# Designing a nanobody against a Bacteroidota ferredoxin-domain protein

The starting design is a nanobody that sits against helices and neighbouring loops of a (2Fe-2S) ferredoxin domain-containing protein from Bacteroidota. Every structure here is a model, and every effect on binding is a computed judgement rather than a measurement.

Target sequence: MNIKVCVGSSCHLKGSYDVIEVFKEILKKYDVEDLVDLQASFCLGFCSQGVTVKADDLDEPTVKQIGKDELFIHNVNKDNAEELFAKEIYPLLNLK

Starting nanobody: EVQLVESGGGLVQAGGSLRLSCVASGISISNKGMAWYRQPPGNERDWVATIIKEDTFYADSVKGRFTVSRDNAKNTLYLQMNSLEPEDTATYYCWDHADRIWGQGTLVTVSS

The predicted pose of the binder on its target:
Amino acid sequence: MNIKVCVGSSCHLKGSYDVIEVFKEILKKYDVEDLVDLQASFCLGFCSQGVTVKADDLDEPTVKQIGKDELFIHNVNKDNAEELFAKEIYPLLNLK
Amino acid sequence: EVQLVESGGGLVQAGGSLRLSCVASGISISNKGMAWYRQPPGNERDWVATIIKEDTFYADSVKGRFTVSRDNAKNTLYLQMNSLEPEDTATYYCWDHADRIWGQGTLVTVSS
């Protein structure tokens, strides 16, 4: 699975770095660093919706379950990142 | 075979309390990510709460009223529901993130 944090928008640049750092800590905390490739990515046109995080490279059962091969999460910040991870991202991981 | 079996639902008056149980078999729930979801009549299944290791997360609509917990010795996930409101009326489902399985659900009806 890839987690891409949008950094291409100047209005979100400072928030994007905070989100990247918080996700690093979250992945370590839940022992899932080896399941996730955390990346920075160019803005996808969601500047008015805060920091956007994209999950892609989903496994086939997950794609079938949610009916799409990628997921966008908007309005991510250092204060809500862990809750959004637990709600939206953690269920998509292929946990052994 | 992995199974999740919910119980503890029923009819309760607003302001009341219920404790739901989800008994797992064929797996250990220790350290696993487990969750509760609910499906109100005629609506989509909504997230309620998640437990990962020792950390708990709640939907805004249930924060301060609901508590998720687990008993590893009994291989059982709990949802303590307090200060119940009619809007909490739903079928409640247990979810195992690792095996991606649902329980059968248990119906909670909150009357005014």
């Amino acid at each position: 699975m890839n987690i891409k944090v949008c950094v291409g928008s100047s209005c979100h640049l400072k928030g994007s770095y905070d989100v990247i750092e918080v996700f690093k800590e979250i992945l370590k905390k839940y022992d899932v660093e080896d399941l996730v490739d955390l990346q920075a990515s160019f803005c996808l046109g969601f500047c008015s919706q805060g920091v956007t995080v994209k999950a892609d490279d989903l496994d086939e059962p997950t794609v079938k379950q949610i009916g799409k091969d990628e997921l966008f999460i908007h309005n991510v910040n250092k204060d809500n990142a862990e809750e959004l991870f637990a709600k939206e991202i953690y269920p998509l991981l292929n946990l052994k | 075979e992995v199974q999740l079996v919910e119980s503890g639902g029923g009819l309760v008056q607003a302001g009341g309390s219920l404790r739901l149980s989800c008994v797992a078999s064929g797996i250990s729930i220790s350290n696993k990510g487990m969750a509760w979801y609910r499906q109100p009549p005629g609506n989509e299944r909504d997230w309620v709460a998640t437990i990962i290791k020792e950390d708990t997360f709640y939907a805004d609509s249930v924060k301060g009223r609901f508590t998720v917990s687990r008993d590893n010795a009994k291989n059982t996930l709990y949802l303590q529901m307090n200060s119940l409101e009619p809007e909490d009326t739903a079928t409640y489902y247990c979810w195992d993130h690792a095996d991606r399985i649902w329980g059968q659900g248990t119906l909670v009806t909150v009357s005014s």

Numbering runs sequentially along each chain, without an antibody scheme. The nanobody's CDR2 covers the target's Lys29 to Asp31 and Glu82 to Ala86, while CDR3 reaches the target's Pro91, Leu95 and Asp59. Both loops meet target Tyr90. In the framework, Trp47 rests against target Lys87, and Lys63 pairs with target Glu83. All substitutions are in the nanobody, and each variant is built from and compared with the current lead, initially this design.

1. What happens with Gly33 to Trp in CDR1 and Phe57 to Asn in CDR2? The glycine grazes target Tyr90, and the phenylalanine lies across target Glu82, Glu83 and Ala86. Predicted binding is greatly reduced. The model cannot place the variant reliably, perhaps because tryptophan crowds the target while asparagine covers less of its helix.

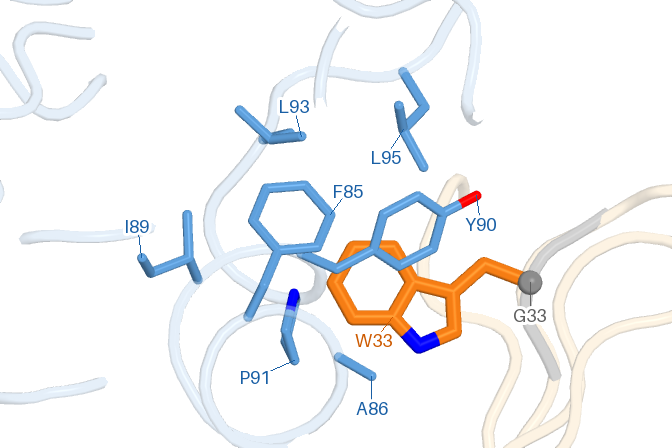
Gly33 to Trp, overlaid on the earlier pose near target Ala86 and Tyr90, with the old side chain gray, the new one orange and target residues blue. Only one of the repeated predictions is pictured each time, with dashes for its possible hydrogen bonds; the description keeps to bonds found in a majority of the models.

2. Suppose those same contacts are changed by Gly33 to Phe and Phe57 to Leu? Again predicted binding is sharply reduced, with no dependable pose. Leucine keeps position 57 hydrophobic, so suspicion falls on bulk at 33, though the lost ring at 57 could also matter.

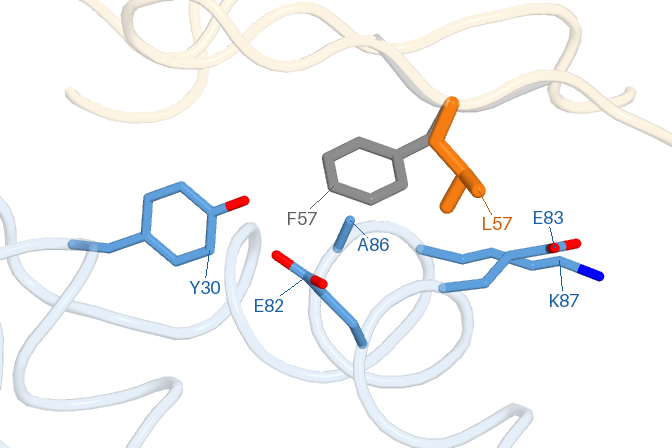
Phe57 to Leu, overlaid on the earlier pose near target Glu82, Glu83 and Ala86.

3. What of Thr50 to Val, Lys53 to Tyr and Arg100 to Asn? Thr50 brushes target Ala86. Lys53, in CDR2, forms a salt bridge with target Asp31 and a hydrogen bond to the Lys29 backbone. Arg100, in CDR3, pairs with target Asp59 and hydrogen-bonds to Thr62 and the backbones of Leu92 and Leu93. Predicted binding is heavily reduced. Placement becomes uncertain, plausibly because two charged anchors disappear together.

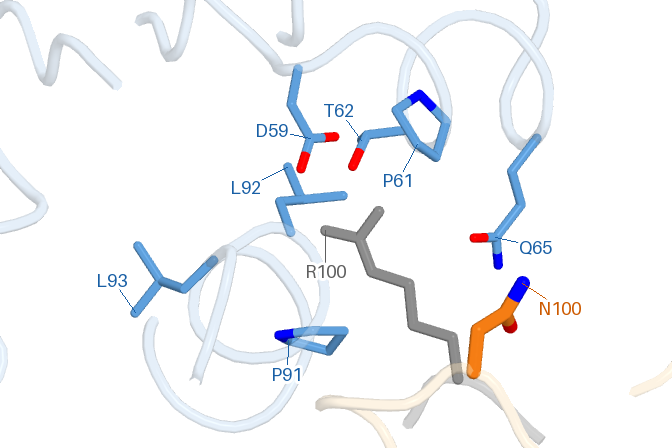
Arg100 to Asn, overlaid on the earlier pose near target Asp59, Thr62 and Leu93.

4. How does CDR2 take Lys53 to Arg with Asp55 to Lys? Lys53 pairs with target Asp31, while Asp55 pairs with target Lys29, touches and hydrogen-bonds to Tyr30, and sits near the like-charged Glu82. Predicted binding is reduced. Arg53 keeps the backbone hydrogen bond but loses the salt bridge, and Lys55 probably repels target Lys29.

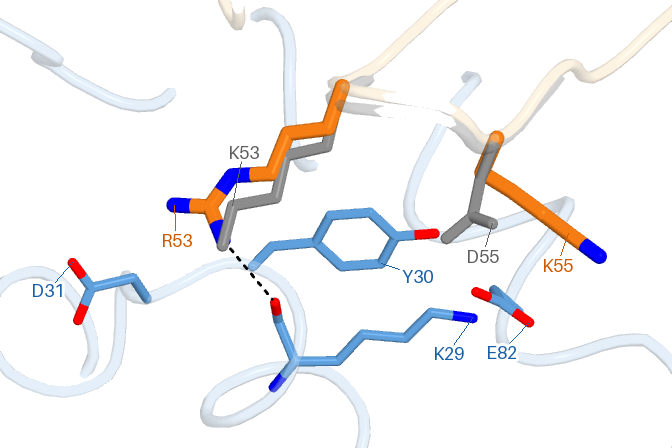
Lys53 to Arg and Asp55 to Lys, beside target Lys29, Tyr30, Asp31 and Glu82.

5. What follows from Asp55 to Ser, His97 to Asn and Ala98 to Val? Asp55 sits between target Lys29 and Glu82; in CDR3, His97 leans on target Tyr90 and Pro91, and Ala98 on Leu95. Predicted binding is improved, making this the current lead. Ser55 hydrogen-bonds to target Lys29 and Tyr30 without bringing a negative charge near Glu82. Asn97 retains the packing and adds a hydrogen bond to the Tyr90 backbone, while Val98 offers Leu95 more nonpolar surface. Any of the three could contribute.

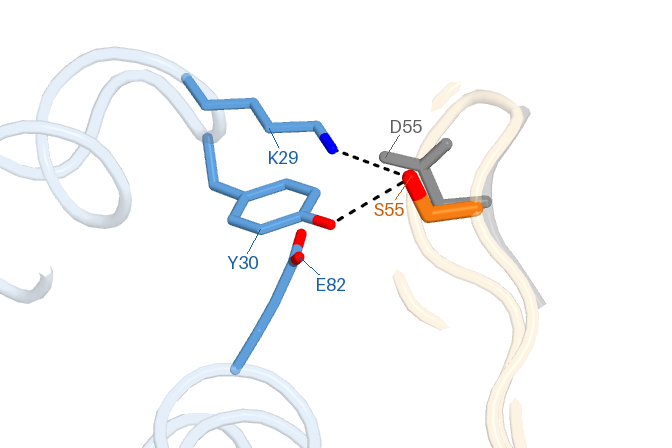
Asp55 to Ser, beside target Lys29, Tyr30 and Glu82.

6. How do Ile52 to Phe and Trp95 to Met fare? Ile52, in CDR2, nestles among target Tyr30, Ala86 and Tyr90, whereas Trp95 only skims target Gln65. Predicted binding is greatly reduced, and no reliable arrangement emerges. The phenyl ring may not fit, or losing the tryptophan may unsettle the base of CDR3.

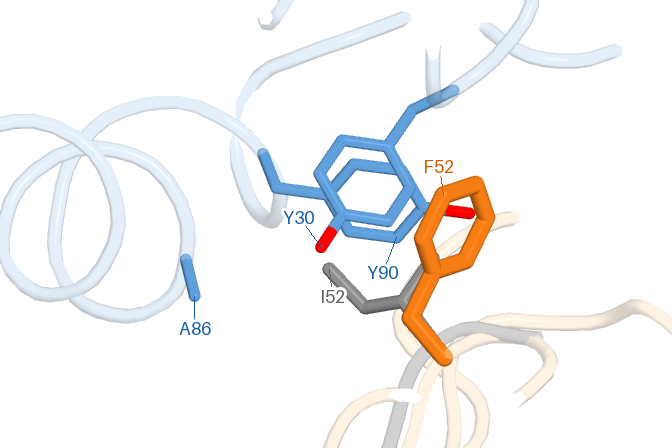
Ile52 to Phe, overlaid on the earlier pose among target Tyr30, Ala86 and Tyr90.

7. And Gly33 to Lys with Thr50 to Gln? The glycine's backbone now hydrogen-bonds to target Tyr90, and Thr50 lies at the edge of target Ala86. The result is much reduced predicted binding, without a trustworthy pose. Both side chains grow where space is probably short.

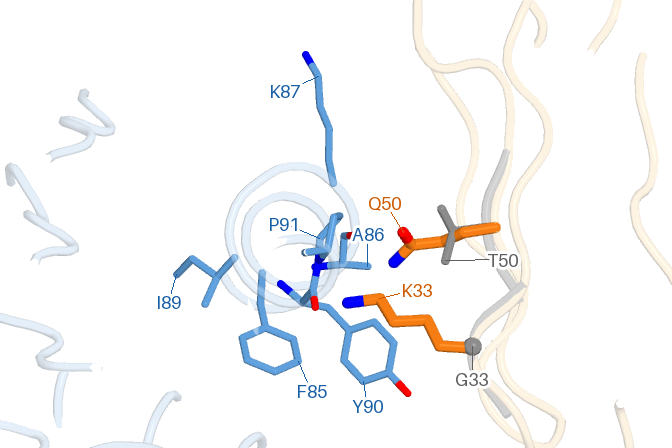
Gly33 to Lys and Thr50 to Gln, overlaid on the earlier pose near target Ala86 and Tyr90.

8. What do Phe57 to Ala and Asn97 to Leu bring? Phe57 covers the target helix around Glu83, and Asn97 bonds to the target's Tyr90 backbone. Predicted binding is steeply reduced. The complex is left undefined, perhaps because alanine gives up a broad contact and leucine fits poorly beside Tyr90.

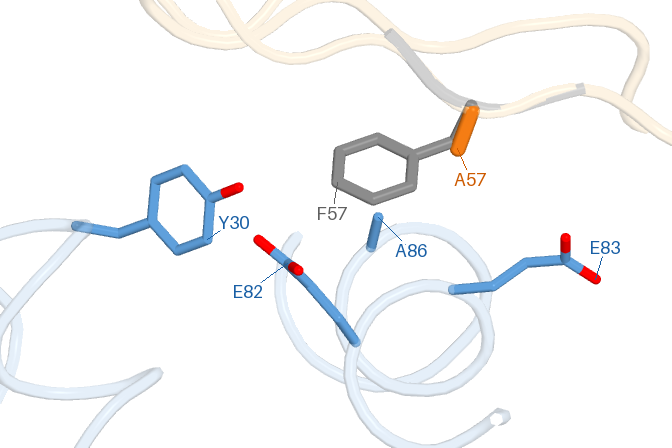
Phe57 to Ala, overlaid on the earlier pose near target Glu82, Glu83 and Ala86.

9. What about Ser55 to Met, Asn97 to Thr and Val98 to Glu? These residues meet target Lys29 and Tyr30, Tyr90 and Pro91, and Leu95, respectively. Predicted binding is severely reduced, and the pose is unreliable. Methionine cannot replace serine's hydroxyl, and glutamate seems a poor partner for leucine.

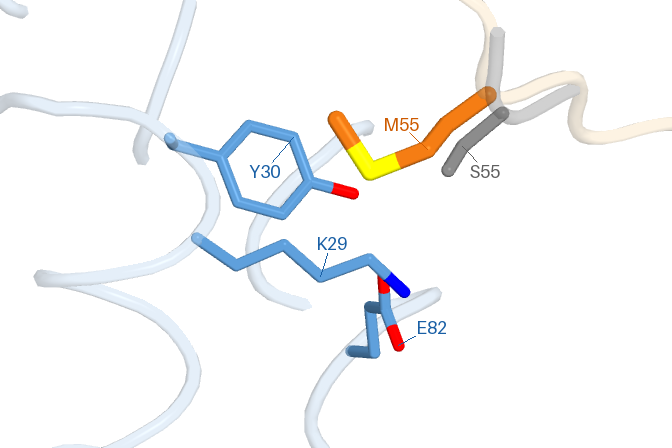
Ser55 to Met, beside target Lys29, Tyr30 and Glu82.

10. Where do Ile52 to Tyr, Tyr58 to Ala and Asn97 to Asp take us? Ile52 and Asn97 both contact target Tyr90, and Tyr58 lightly touches target Glu83. Predicted binding is greatly reduced, with no convincing placement. A ring at 52 may again be too large, and aspartate lacks asparagine's hydrogen-bond donor.

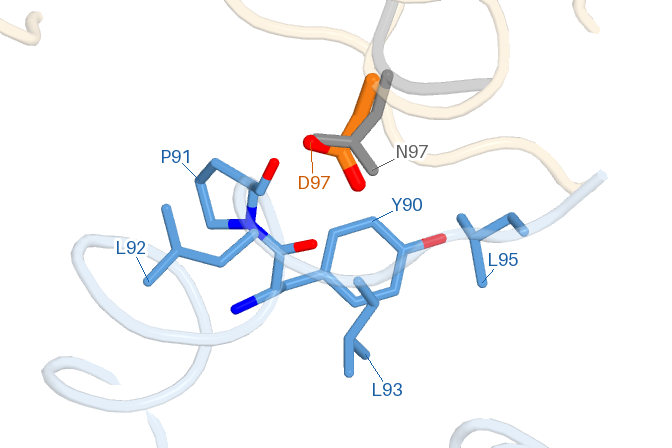
Asn97 to Asp, overlaid on the earlier pose near target Tyr90 and Pro91.

11. How does CDR3 respond to Asn97 to Leu, Asp99 to Gln and Arg100 to Leu? Asn97 bonds to target Tyr90, Asp99 pairs with target Lys96, and Arg100 holds its network around target Asp59. Predicted binding is sharply reduced. The docking is unresolved, likely because so many polar links vanish at once.

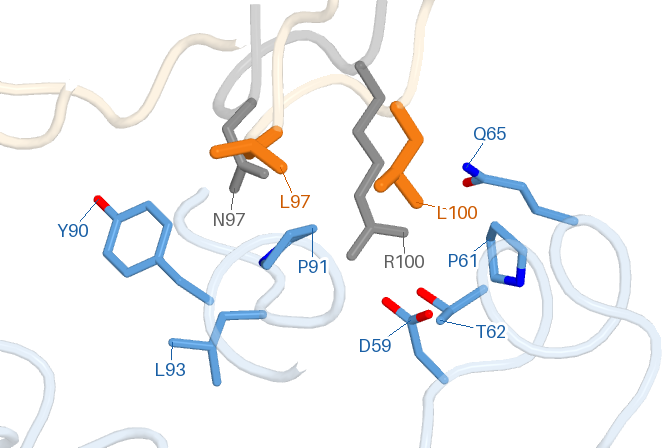
Asn97 to Leu and Arg100 to Leu, beside target Asp59, Thr62 and Tyr90.

12. What comes of Ile52 to Met with Arg100 to Asn? The isoleucine sits between target Tyr30 and Tyr90, and the arginine reaches target Asp59. Predicted binding is much reduced, leaving the pose in doubt. Asparagine is short and uncharged, a likely handicap, though methionine may share the blame.

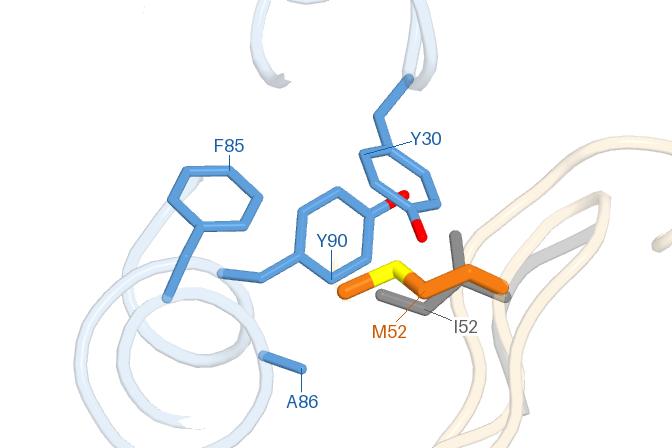
Ile52 to Met, among target Tyr30, Ala86 and Tyr90.

13. What if CDR3 takes Asn97 to Val, Val98 to Pro and Asp99 to Gln? The originals engage target Tyr90 and Pro91, Leu95, and Lys96, respectively. Predicted binding is essentially unchanged, so the current lead stays. Val97 and Pro98 preserve the packing, although the Tyr90 hydrogen bond and the salt bridges to target Lys96 and, from Arg100, Asp59 all go. A close fit may matter more here than any one of those bonds.

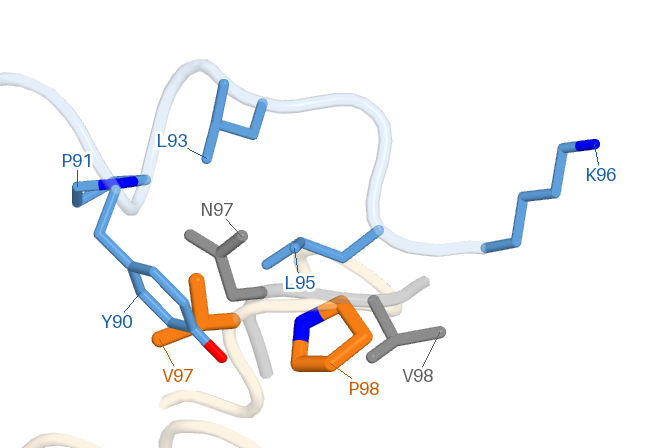
Asn97 to Val and Val98 to Pro, beside target Tyr90, Pro91 and Leu95.

14. What should we expect from Asn31 to Asp with Asp99 to Asn? The nanobody's Asn31, in CDR1, has no lasting target contact, while Asp99 pairs with target Lys96. Predicted binding is improved, and this variant becomes the current lead. Neither new residue steadily touches the target. Elsewhere, the nanobody's Lys32 settles against target Leu95 and Ser55 loses its bond to target Lys29. The loops may have shifted, but the contacts do not clearly explain the gain.

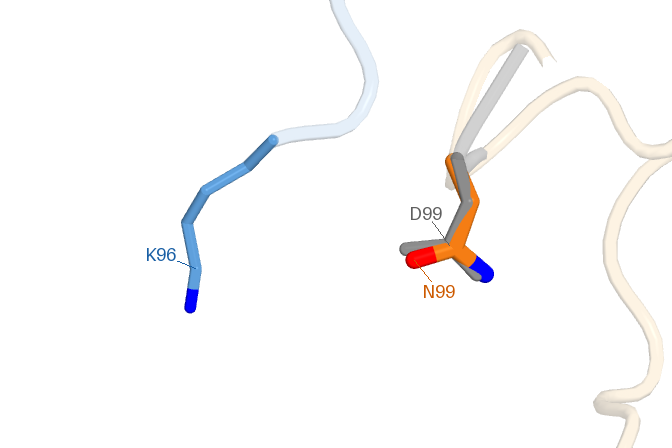
Asp99 to Asn, near target Lys96.

15. What results from Phe57 to Gly with Tyr58 to Leu? Phe57 spans target Glu82, Glu83 and Ala86, with Tyr58 just reaching Glu83. Predicted binding is greatly reduced. Gly57 only grazes target Lys29 and Glu82, and Leu58 makes no lasting contact. The nanobody shifts: framework Tyr37, Asp46 and Trp47 make new contacts around target Ala86 and Lys87, while Ile52 leaves Ala86 and Lys32 leaves Leu95. The ring at 57 probably helps set the orientation.

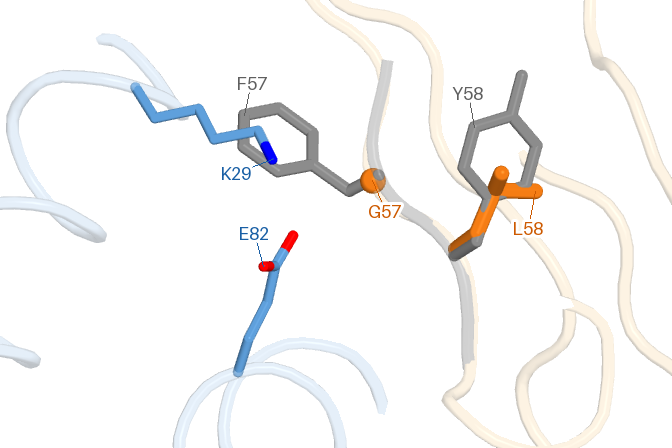
Phe57 to Gly and Tyr58 to Leu near target Lys29 and Glu82, with the earlier nanobody overlaid on the new pose.

16. How do Ser55 to Ile and Val98 to Thr compare? Ser55 hydrogen-bonds to target Tyr30, and Val98 rests on target Leu95. Predicted binding is heavily reduced. Ile55 touches target Lys29 and Tyr30 without a hydrogen bond, Thr98 only brushes Leu95 and Lys96, and Lys32 loses Leu95. Polarity now seems mismatched at both sites.

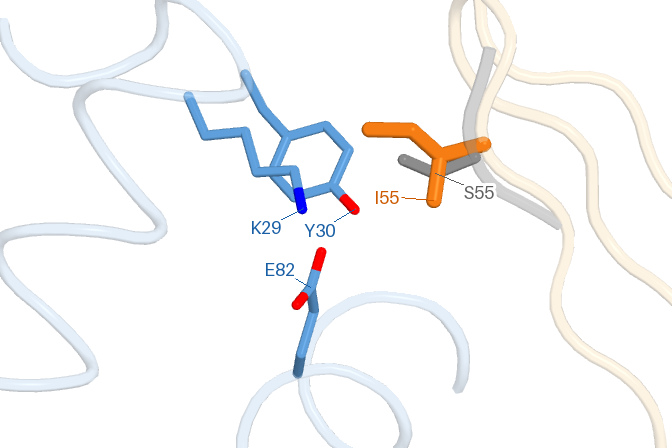
Ser55 to Ile, beside target Lys29, Tyr30 and Glu82.

17. What about Ile52 to Arg with Arg100 to Leu? Ile52 occupies the hydrophobic patch at target Ala86, and Arg100 bonds to target Asp59 and Thr62. Predicted binding is severely reduced, with no credible pose. This presumably puts charge into a nonpolar site while stripping it from a polar one.

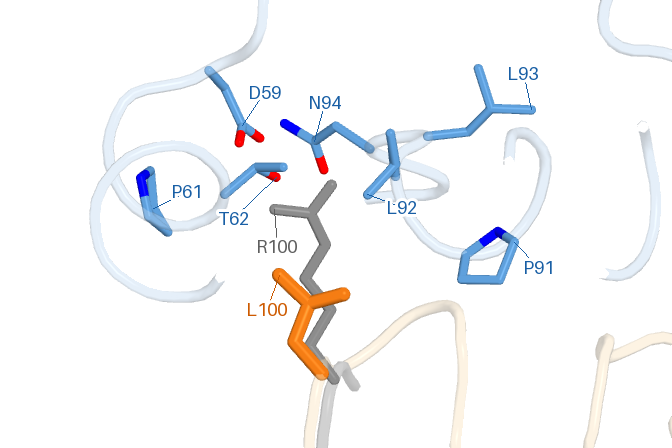
Arg100 to Leu, overlaid on the earlier pose near target Asp59, Thr62 and Leu93.

18. And Gly33 to Met with Lys53 to Gly? Gly33 bonds through its backbone to target Tyr90, and Lys53 engages target Lys29 and Asp31. Predicted binding is greatly reduced, and the model finds no firm placement. Crowding at 33 and the lost salt bridge are both plausible causes.

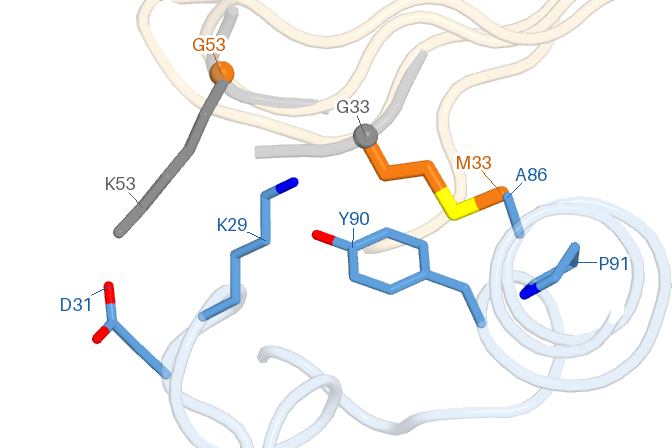
Gly33 to Met and Lys53 to Gly, overlaid on the earlier pose near target Lys29, Asp31 and Tyr90.

The best design overall is variant 14, which has a confidently modelled interface and better predicted binding than the start. It carries Asn31 to Asp, Asp55 to Ser, His97 to Asn, Ala98 to Val and Asp99 to Asn.

Final nanobody: EVQLVESGGGLVQAGGSLRLSCVASGISISDKGMAWYRQPPGNERDWVATIIKESTFYADSVKGRFTVSRDNAKNTLYLQMNSLEPEDTATYYCWDNVNRIWGQGTLVTVSS

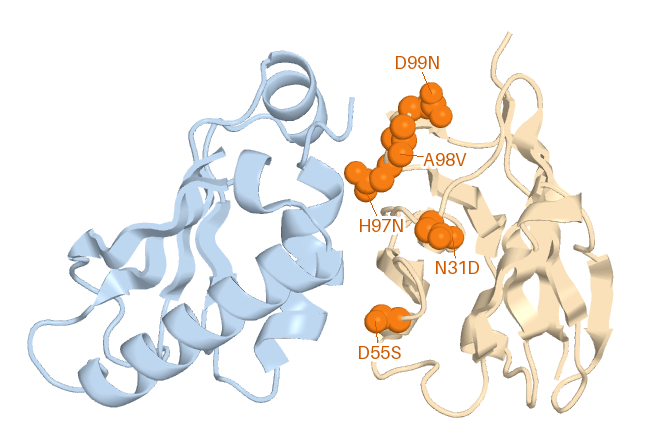
The final complex, with the target pale blue, the nanobody pale orange and side chains that differ from the start as orange spheres.

What does this target want? Since substitutions always came in groups, each preference is an inference. The predictions favor a close fit around target Tyr90: glycine at nanobody position 33, isoleucine at 52, and asparagine or possibly valine at 97. They favor Phe57 across the target's Glu82 to Ala86, and a compact nonpolar residue at 98 against target Leu95. Among the polar contacts, they favor Lys53 facing target Asp31, a small hydrogen-bonding residue at 55 beside target Tyr30, and Arg100 reaching target Asp59, Thr62 and the nearby backbone. The salt bridge from 99 to target Lys96 appears dispensable. The predictions argue against bulk at 33, rings or charge at 52, shrinking 57, positive or hydrophobic side chains at 55, polar ones at 98, and giving up Lys53 or Arg100.